Interviewer: The target is phenylethanolamine N-methyltransferase from Galeoidea: MDVGSSPLWDLRHLFQTDTEFVSFREKWQEKEKKLRDSIKQVLKCDVHQNNPLHPVELEPVDCLMTSLCLEAACKDKAAYCTAVRNVTSLLKPGGMLIMITVLNETFYTVDKHKFSCLKFDQAFLEKTLKEAGYEIEQLENFIIPKTINTISDCDAAIFLVARKKECFVLNQ

The starting binder is a nanobody of 115 residues: QVQLVESGGGLVQAGGSLRLSCAASGFTHMVLYLAWYRQAPGKEREWVAAISPLYGQTKYADSVKGRFTISRDNAKNTVYLQMNSLKPEDTAVYYCYVHSKGEYWGQGTQVTVSA

The two are predicted to dock like this:
């Protein structure tokens, strides 16, 4: 069964692609077509496992992209922190995380179905990433007025780029 | 410079169809929400249809469900509103709306549906 064109909250699909993210939708769809032509593997992913791709052992990647996944997959903040650490294990030291997430969202809808979402603010997000070993290189906050949001109750969307810190092995 | 330019409005008989276009340019940030609004004489502006690229979904006001379709042509940077089975009650100025780092509105295009 073919993967949907916009699996915003589902990490079971790992993409090996250019890490540049376009800020306008039409450029995104041009990039999406190129990405589909470049897909090498489609894997099951469970962010709650130490190796989210279990039982597959993938070599660490240069870039990890996630959109609207972890906040939907996690019941509480402790689970969120664990999930961040788990997916971070897929990324090389010095590798890049590109994340799109939402702030203070308690639910979102798909068609007529309503789904729970983990509520957190920007301070929690930044603290969690820093504690997981990231340096945040870019963060943009996009306020979403309640008057235009017919899908969820979030306050804002976040686009961020973070770098996984290098590990130093003391040679003895 | 951000610009939104609507076109495709006009006069049409009830039961007819029109396709509105909104050419968007100059955006340098992620686009979170694309919509059409309309304002009839003497009434408040009302929401008609929206695309949320963030959630990958479309939504419609109850008054237009099944008759109107919102869509995008990413190659042309254009948002469309296909309006079928038009009614006199659909007579309004139609506005394109984009949310990114702020709100952006087009100038509006007049749609007039005659009985």

How does it sit on the target?

Designer: The structures here are computed, and every effect on binding is a model's judgment of the interface rather than a measurement. Numbering runs sequentially along each chain, with no antibody scheme.

All three binding loops take part. In CDR1, His29, Met30 and Leu32 gather around target Phe142, while Tyr33 lies against target Ile148 and hydrogen-bonds to its backbone. In CDR2, Tyr55 rests among target Leu68, Ile151 and Ser152, with hydrogen bonds to Glu105 and Ser152. In CDR3, His99 and Lys101 bond to the backbone of a target strand, at Ile143 and Asn141.

Interviewer: What happens with His29Ser in CDR1, plus Pro53Ile and Gln57Glu in CDR2?

Designer: Computed binding stays about level. Ser29 still touches target Phe142 but lacks the histidine's hydrogen bond to Glu140. Glu57 gives up a bond to the backbone of target Thr109, meets Val110 and brings its negative charge near Asp111. In a shifted pose, Ile53 reaches target Trp9, as does binder Arg72. Gains and losses may cancel, and the starting design remains the running best.

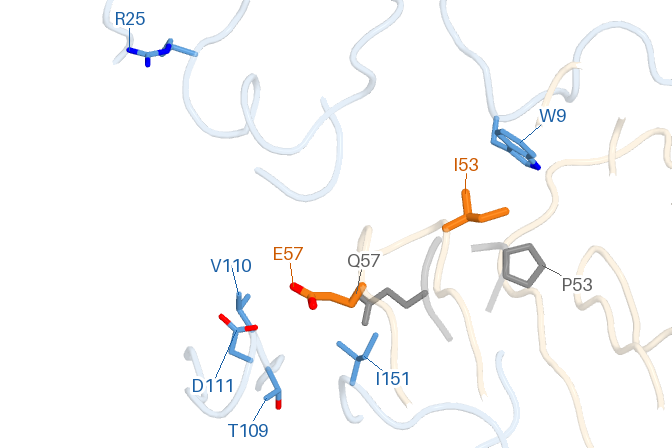
Gln57Glu and Pro53Ile are shown with target Trp9, Thr109 and Asp111, with old side chains gray, new ones orange and target residues blue. Dashes in these pictures mark polar contacts in a single prediction; the text counts only contacts that most of the models share.

Interviewer: How about Leu54Tyr and Gln57His, with Tyr97Ile in CDR3?

Designer: That candidate ranks far worse. Originally, Leu54 touches target Leu68, Gln57 bonds to target Thr109, and Tyr97 leans on target Ile148. The edited binder cannot be placed reliably, so there are no new contacts to show which edit is responsible.

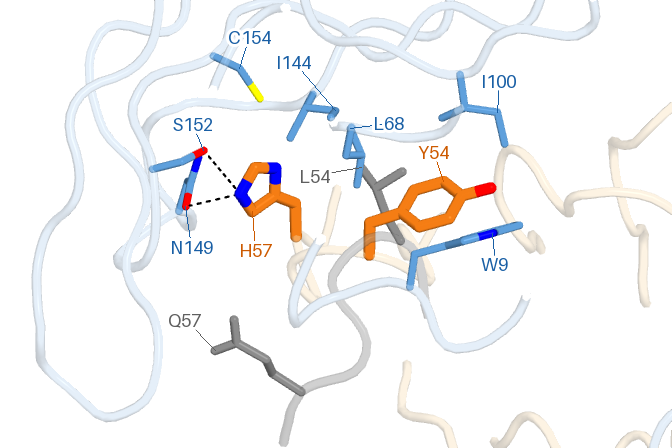
Leu54Tyr and Gln57His appear with target residues including Trp9, Leu68 and Ser152.

Interviewer: And Phe27Leu in CDR1, together with Pro53Thr and Tyr55Val?

Designer: The modelled interaction gets much weaker, and the pose is uncertain. Neither Phe27 nor Pro53 has a steady target contact to lose, so suspicion falls on Tyr55, whose reach and hydrogen bonds valine cannot supply. The other edits could still alter the loops' shapes.

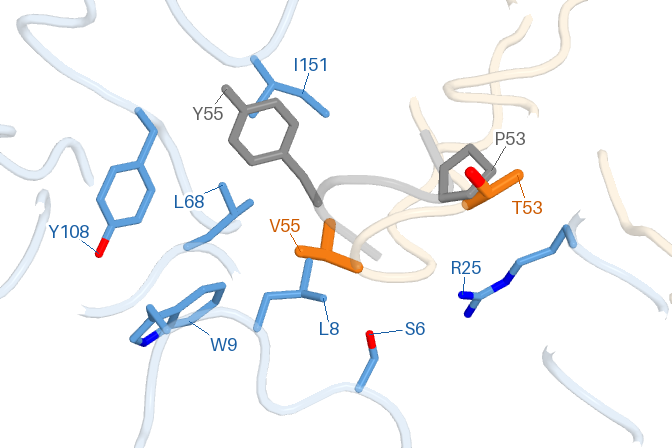
Tyr55Val and Pro53Thr are laid onto the earlier pose, with target Trp9, Leu68 and Ile151.

Interviewer: What do Tyr33Val, Leu54Ala and Tyr55Ile do?

Designer: They are expected to hurt badly. Both tyrosines lose their rings and hydroxyls, and alanine offers target Leu68 less surface than leucine does. That plausibly strips away packing and hydrogen bonds together, though no dependable structure emerges to confirm it.

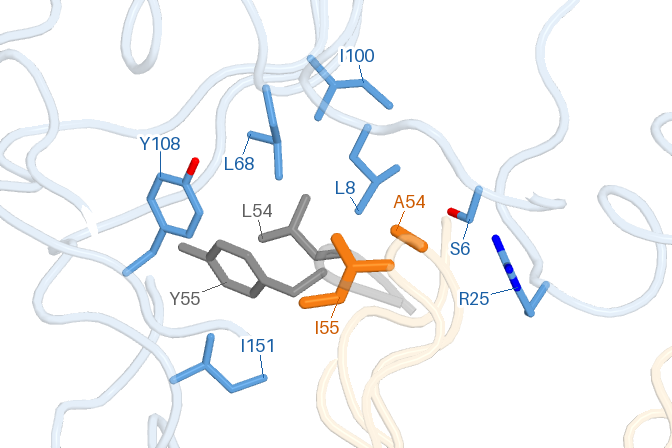
Tyr55Ile and Leu54Ala are overlaid on the earlier pose, with target Leu68, Tyr108 and Ile151.

Interviewer: Suppose CDR2 takes Leu54Phe, Tyr55Phe and Gln57Leu.

Designer: Computed binding goes down sharply, with no settled pose. Phe55 keeps a ring but has no hydroxyl to offer target Glu105 or Ser152. Leu57 lacks glutamine's polar amide, and Phe54 adds bulk where leucine meets target Leu68. Lost hydrogen bonds are a reasonable explanation, but so is crowding.

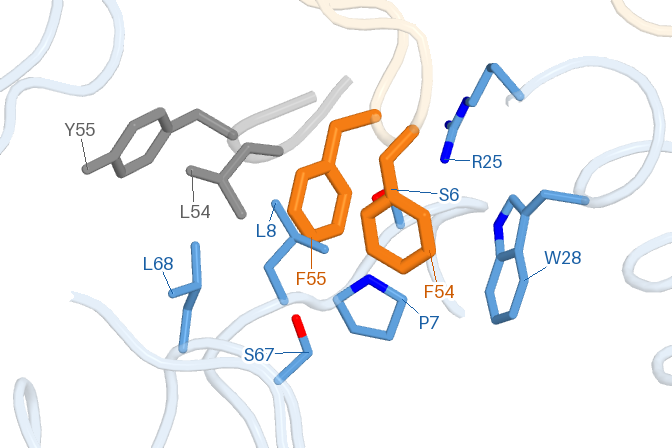
Tyr55Phe and Leu54Phe are placed on the earlier pose, with target Trp28, Ser67 and Leu68.

Interviewer: What about Tyr33Thr alone?

Designer: It ranks far worse, and the binder's placement becomes unclear. Threonine has a hydroxyl too, but is probably too short to reproduce tyrosine's packing and backbone bond at target Ile148. Here the loss belongs to a single edit.

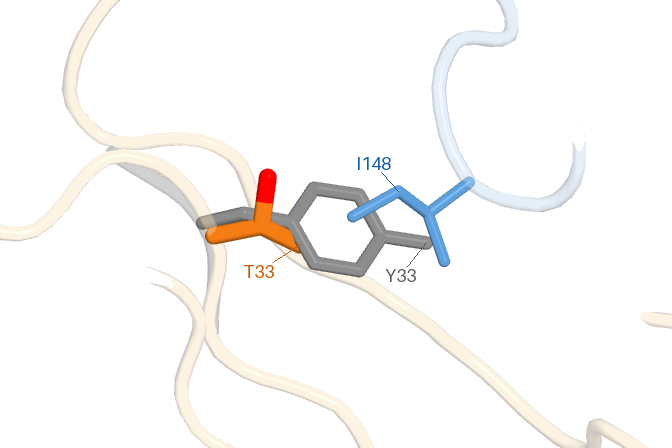
Tyr33Thr is shown with target Ile148.

Interviewer: And Lys101Tyr, in CDR3?

Designer: The modelled interaction becomes far weaker. Lys101 lies against target Phe142 and bonds to the backbone of Asn141. A rigid ring may not fit where the flexible lysine does, although the candidate yields no trustworthy pose to check.

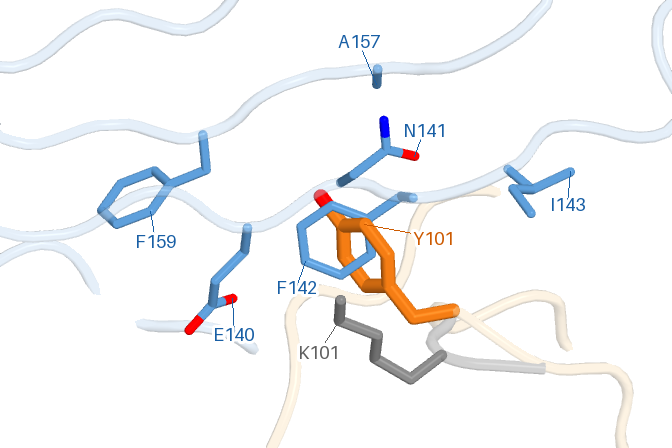
Lys101Tyr is superimposed on the earlier pose, with target Glu140, Asn141 and Phe142.

Interviewer: What does the neighboring edit Ser100Thr do?

Designer: Predicted binding is essentially unchanged. Serine and threonine both only graze target Phe142, so the added methyl seems to matter little. The pose shifts, and binder Leu54 takes over from Leu32 against target Ala157. The edit is not kept.

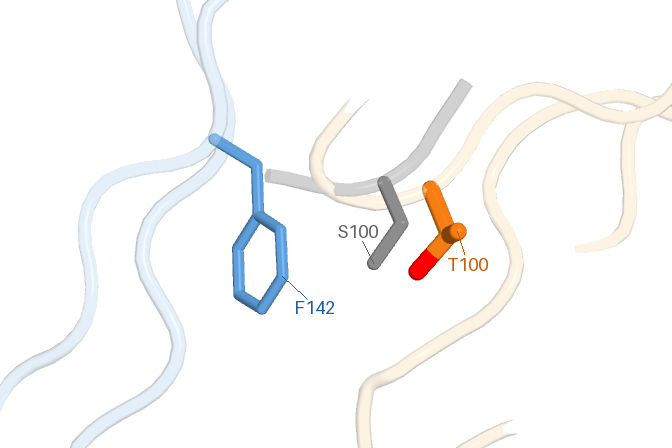
Ser100Thr is drawn beside target Phe142.

Interviewer: How do Tyr33Leu, Gln57Asp and His99Trp fare?

Designer: Computed binding falls steeply. All three original residues bond to the target's backbone, at Ile148, Thr109 and Ile143 respectively. Leucine has no polar tip, aspartate is shorter than glutamine, and tryptophan is much larger than histidine. Any could disrupt those bonds, and the pose is too uncertain to say which.

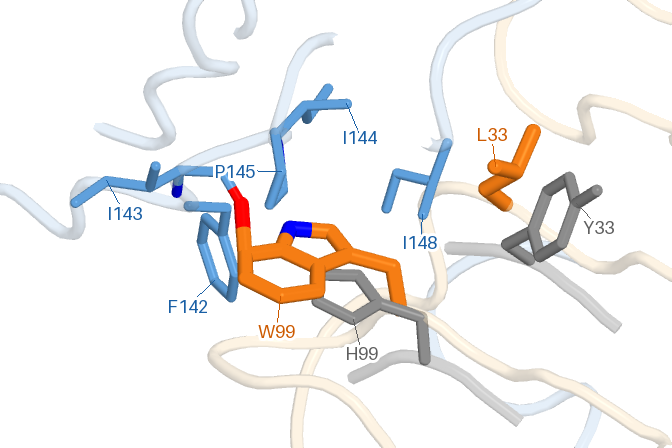
His99Trp and Tyr33Leu appear with target Ile143, Pro145 and Ile148.

Interviewer: What about Tyr97His by itself?

Designer: It ranks better and becomes the running best. The smaller histidine only brushes target Ile148, but contacts appear elsewhere. Binder Tyr33 gains packing on target Ile144 and a hydrogen bond to Asn149, while binder Lys59 meets target Thr150. The benefit may be indirect, with the smaller ring letting other residues settle against this target loop.

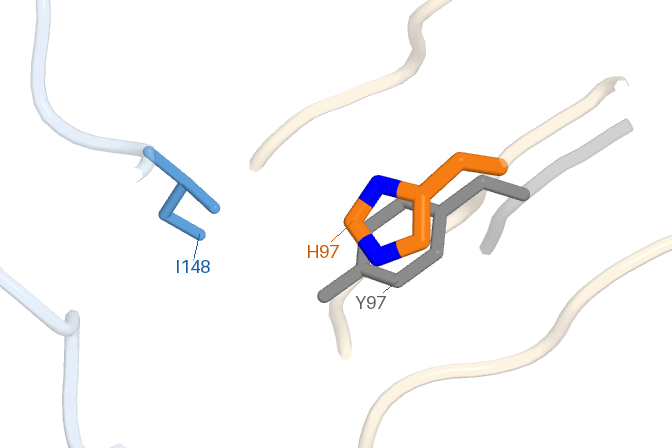
Tyr97His is shown next to target Ile148.

Interviewer: With His97 in place, what does Tyr55Trp do?

Designer: It is expected to hurt a great deal. Tryptophan keeps the bond to target Glu105 and touches more of the target, adding Val102, Tyr108, Ile144 and Cys154. But the bond to Ser152 disappears, the pose shifts, and binder Gln57 loses its bond to target Thr109. A new bond from binder Tyr33 to target Thr150 apparently does not compensate. Tyrosine's exact fit seems to matter more than extra contact.

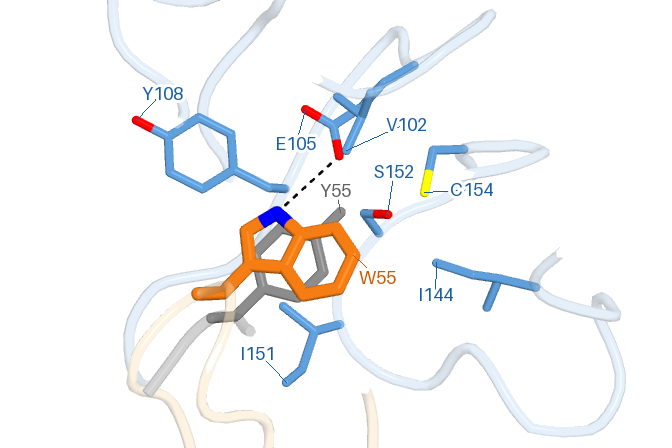
Tyr55Trp is drawn among target Val102, Glu105, Tyr108 and Ser152.

Interviewer: And Tyr55Glu and Lys59Arg in CDR2, with His99Lys?

Designer: This candidate ranks far below the running best and has no reliable pose. Glu55 would replace a ring with a negative charge near target Glu105, which is probably unfavorable. The other edits could disturb Lys59's packing on target Thr150 and Ile151, or His99's bond to target Ile143, so the cause stays open.

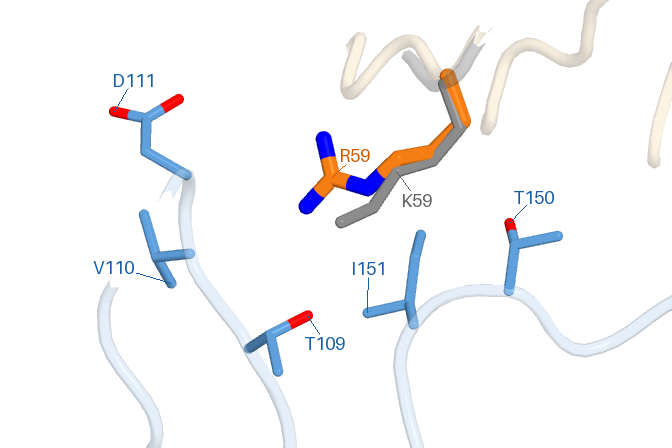
Lys59Arg is laid onto the earlier pose, with target Asp111, Thr150 and Ile151.

Interviewer: What comes of Ala50Leu in CDR2, with His99Asn and Ser100Thr?

Designer: The modelled interaction gets stronger, and all three carry forward. Ala50 has no steady contact, whereas the longer leucine reaches target Thr150, which binder Trp47 and Lys59 stop packing against. Asn99 preserves the backbone bond to target Ile143 but leaves Pro145, now met by binder Glu103. Binder Tyr33 also gains target Ile151. Thr100 stays peripheral and is neutral alone in the starting design, so the other two are likelier contributors, though neither is isolated.

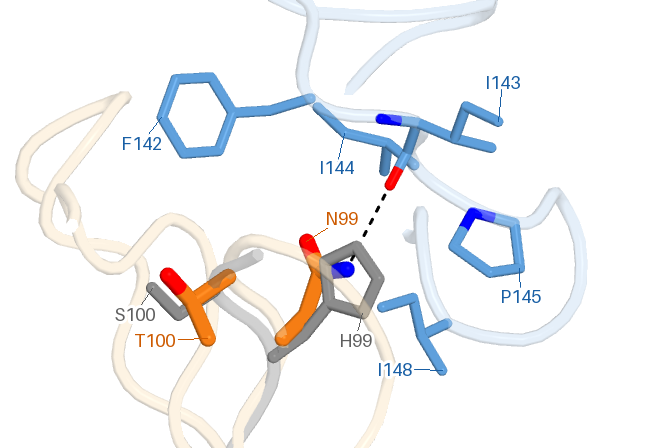
His99Asn and Ser100Thr appear with target Phe142, Ile143 and Pro145.

Interviewer: What about Ile51Gln and Pro53Phe, with the reversal His97Tyr?

Designer: Computed binding goes up, making this the running best. Phe53 rests against target Trp9, a plausible aromatic pairing where proline has no steady partner. Position 51 has no steady target contact either way, and Tyr97 lies on target Ile148, as His97 by now does. The pose shifts, bringing binder Leu50 and framework Tyr37 onto Ile148 and framework Trp47 back onto target Thr150, while binder Tyr33 and Asn99 lose some packing. The credit cannot be divided among the edits.

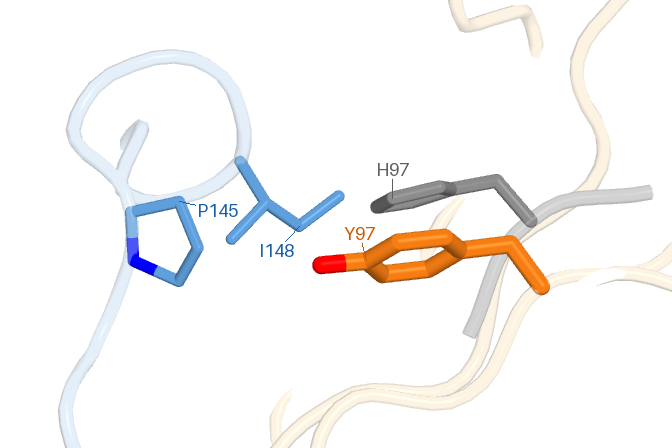
His97Tyr is shown with target Pro145 and Ile148.

Interviewer: How does that design respond to Met30Phe, Tyr33Val and Gln57Glu?

Designer: It ranks far worse. Phe30 touches target Phe142 and Phe159, just as methionine does. Val33 keeps target Ile148 but loses Ile144 and the bond to Asn149. Glu57 again forfeits the bond to target Thr109 and sits near the like charge of Asp111. The pose moves and sheds other packing, despite a new salt bridge between binder Lys101 and target Glu140. Losing Tyr33 is a likely cause, given Tyr33Thr, and none of these edits is kept.

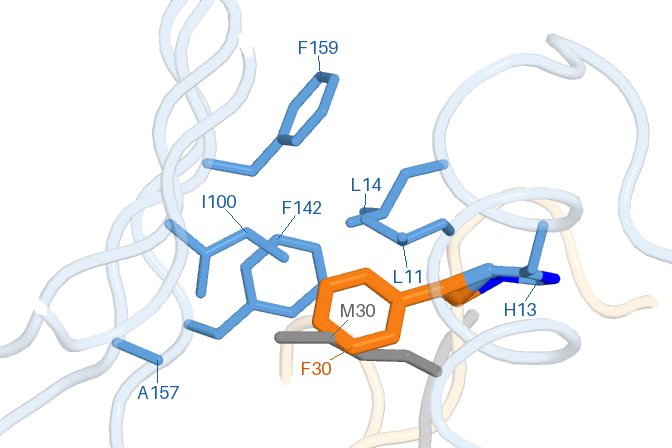
Met30Phe is drawn with target Leu14, Phe142 and Phe159.

Interviewer: Which design is best overall?

Designer: The one carrying Ala50Leu, Ile51Gln, Pro53Phe, His99Asn and Ser100Thr. It ranks far better than the start, and its interface is predicted with confidence. Its sequence is: QVQLVESGGGLVQAGGSLRLSCAASGFTHMVLYLAWYRQAPGKEREWVALQSFLYGQTKYADSVKGRFTISRDNAKNTVYLQMNSLKPEDTAVYYCYVNTKGEYWGQGTQVTVSA

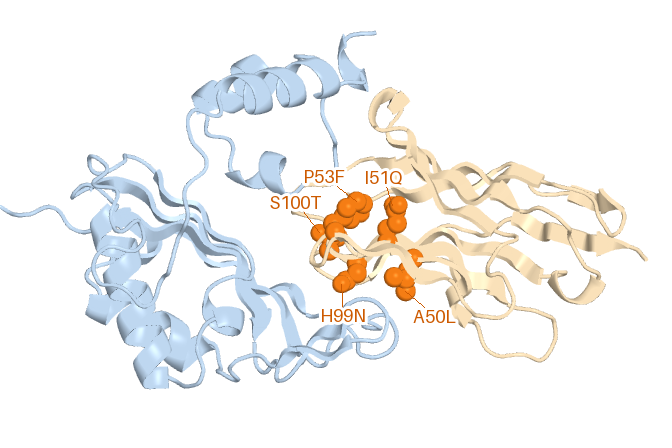
The whole final complex shows the target in pale blue and the binder in pale orange, with side chains that differ from the start as orange spheres.

Interviewer: So what does this target want from a binder?

Designer: The predictions favor tyrosines at binder positions 33 and 55, each combining ring packing with hydrogen bonding. The first serves target Ile144, Ile148 and Asn149, and the second Leu68, Glu105, Ile151 and Ser152. Every candidate replacing either ranks far worse.

They also favor polar residues that reach the target's backbone, such as Gln57, Asn99 or His99, and Lys101, along with hydrophobic CDR1 packing around target Phe142. Leucine at 50 and phenylalanine at 53 extend the interface toward target Thr150 and Trp9, though each is supported only as part of a group. Position 97 accepts histidine or tyrosine, perhaps depending on its neighbors.

The predictions argue against shrinking Tyr33, enlarging Tyr55 or putting tyrosine at 101. An acidic residue at 57, near target Asp111, also deserves caution, since no candidate carrying one improves computed binding.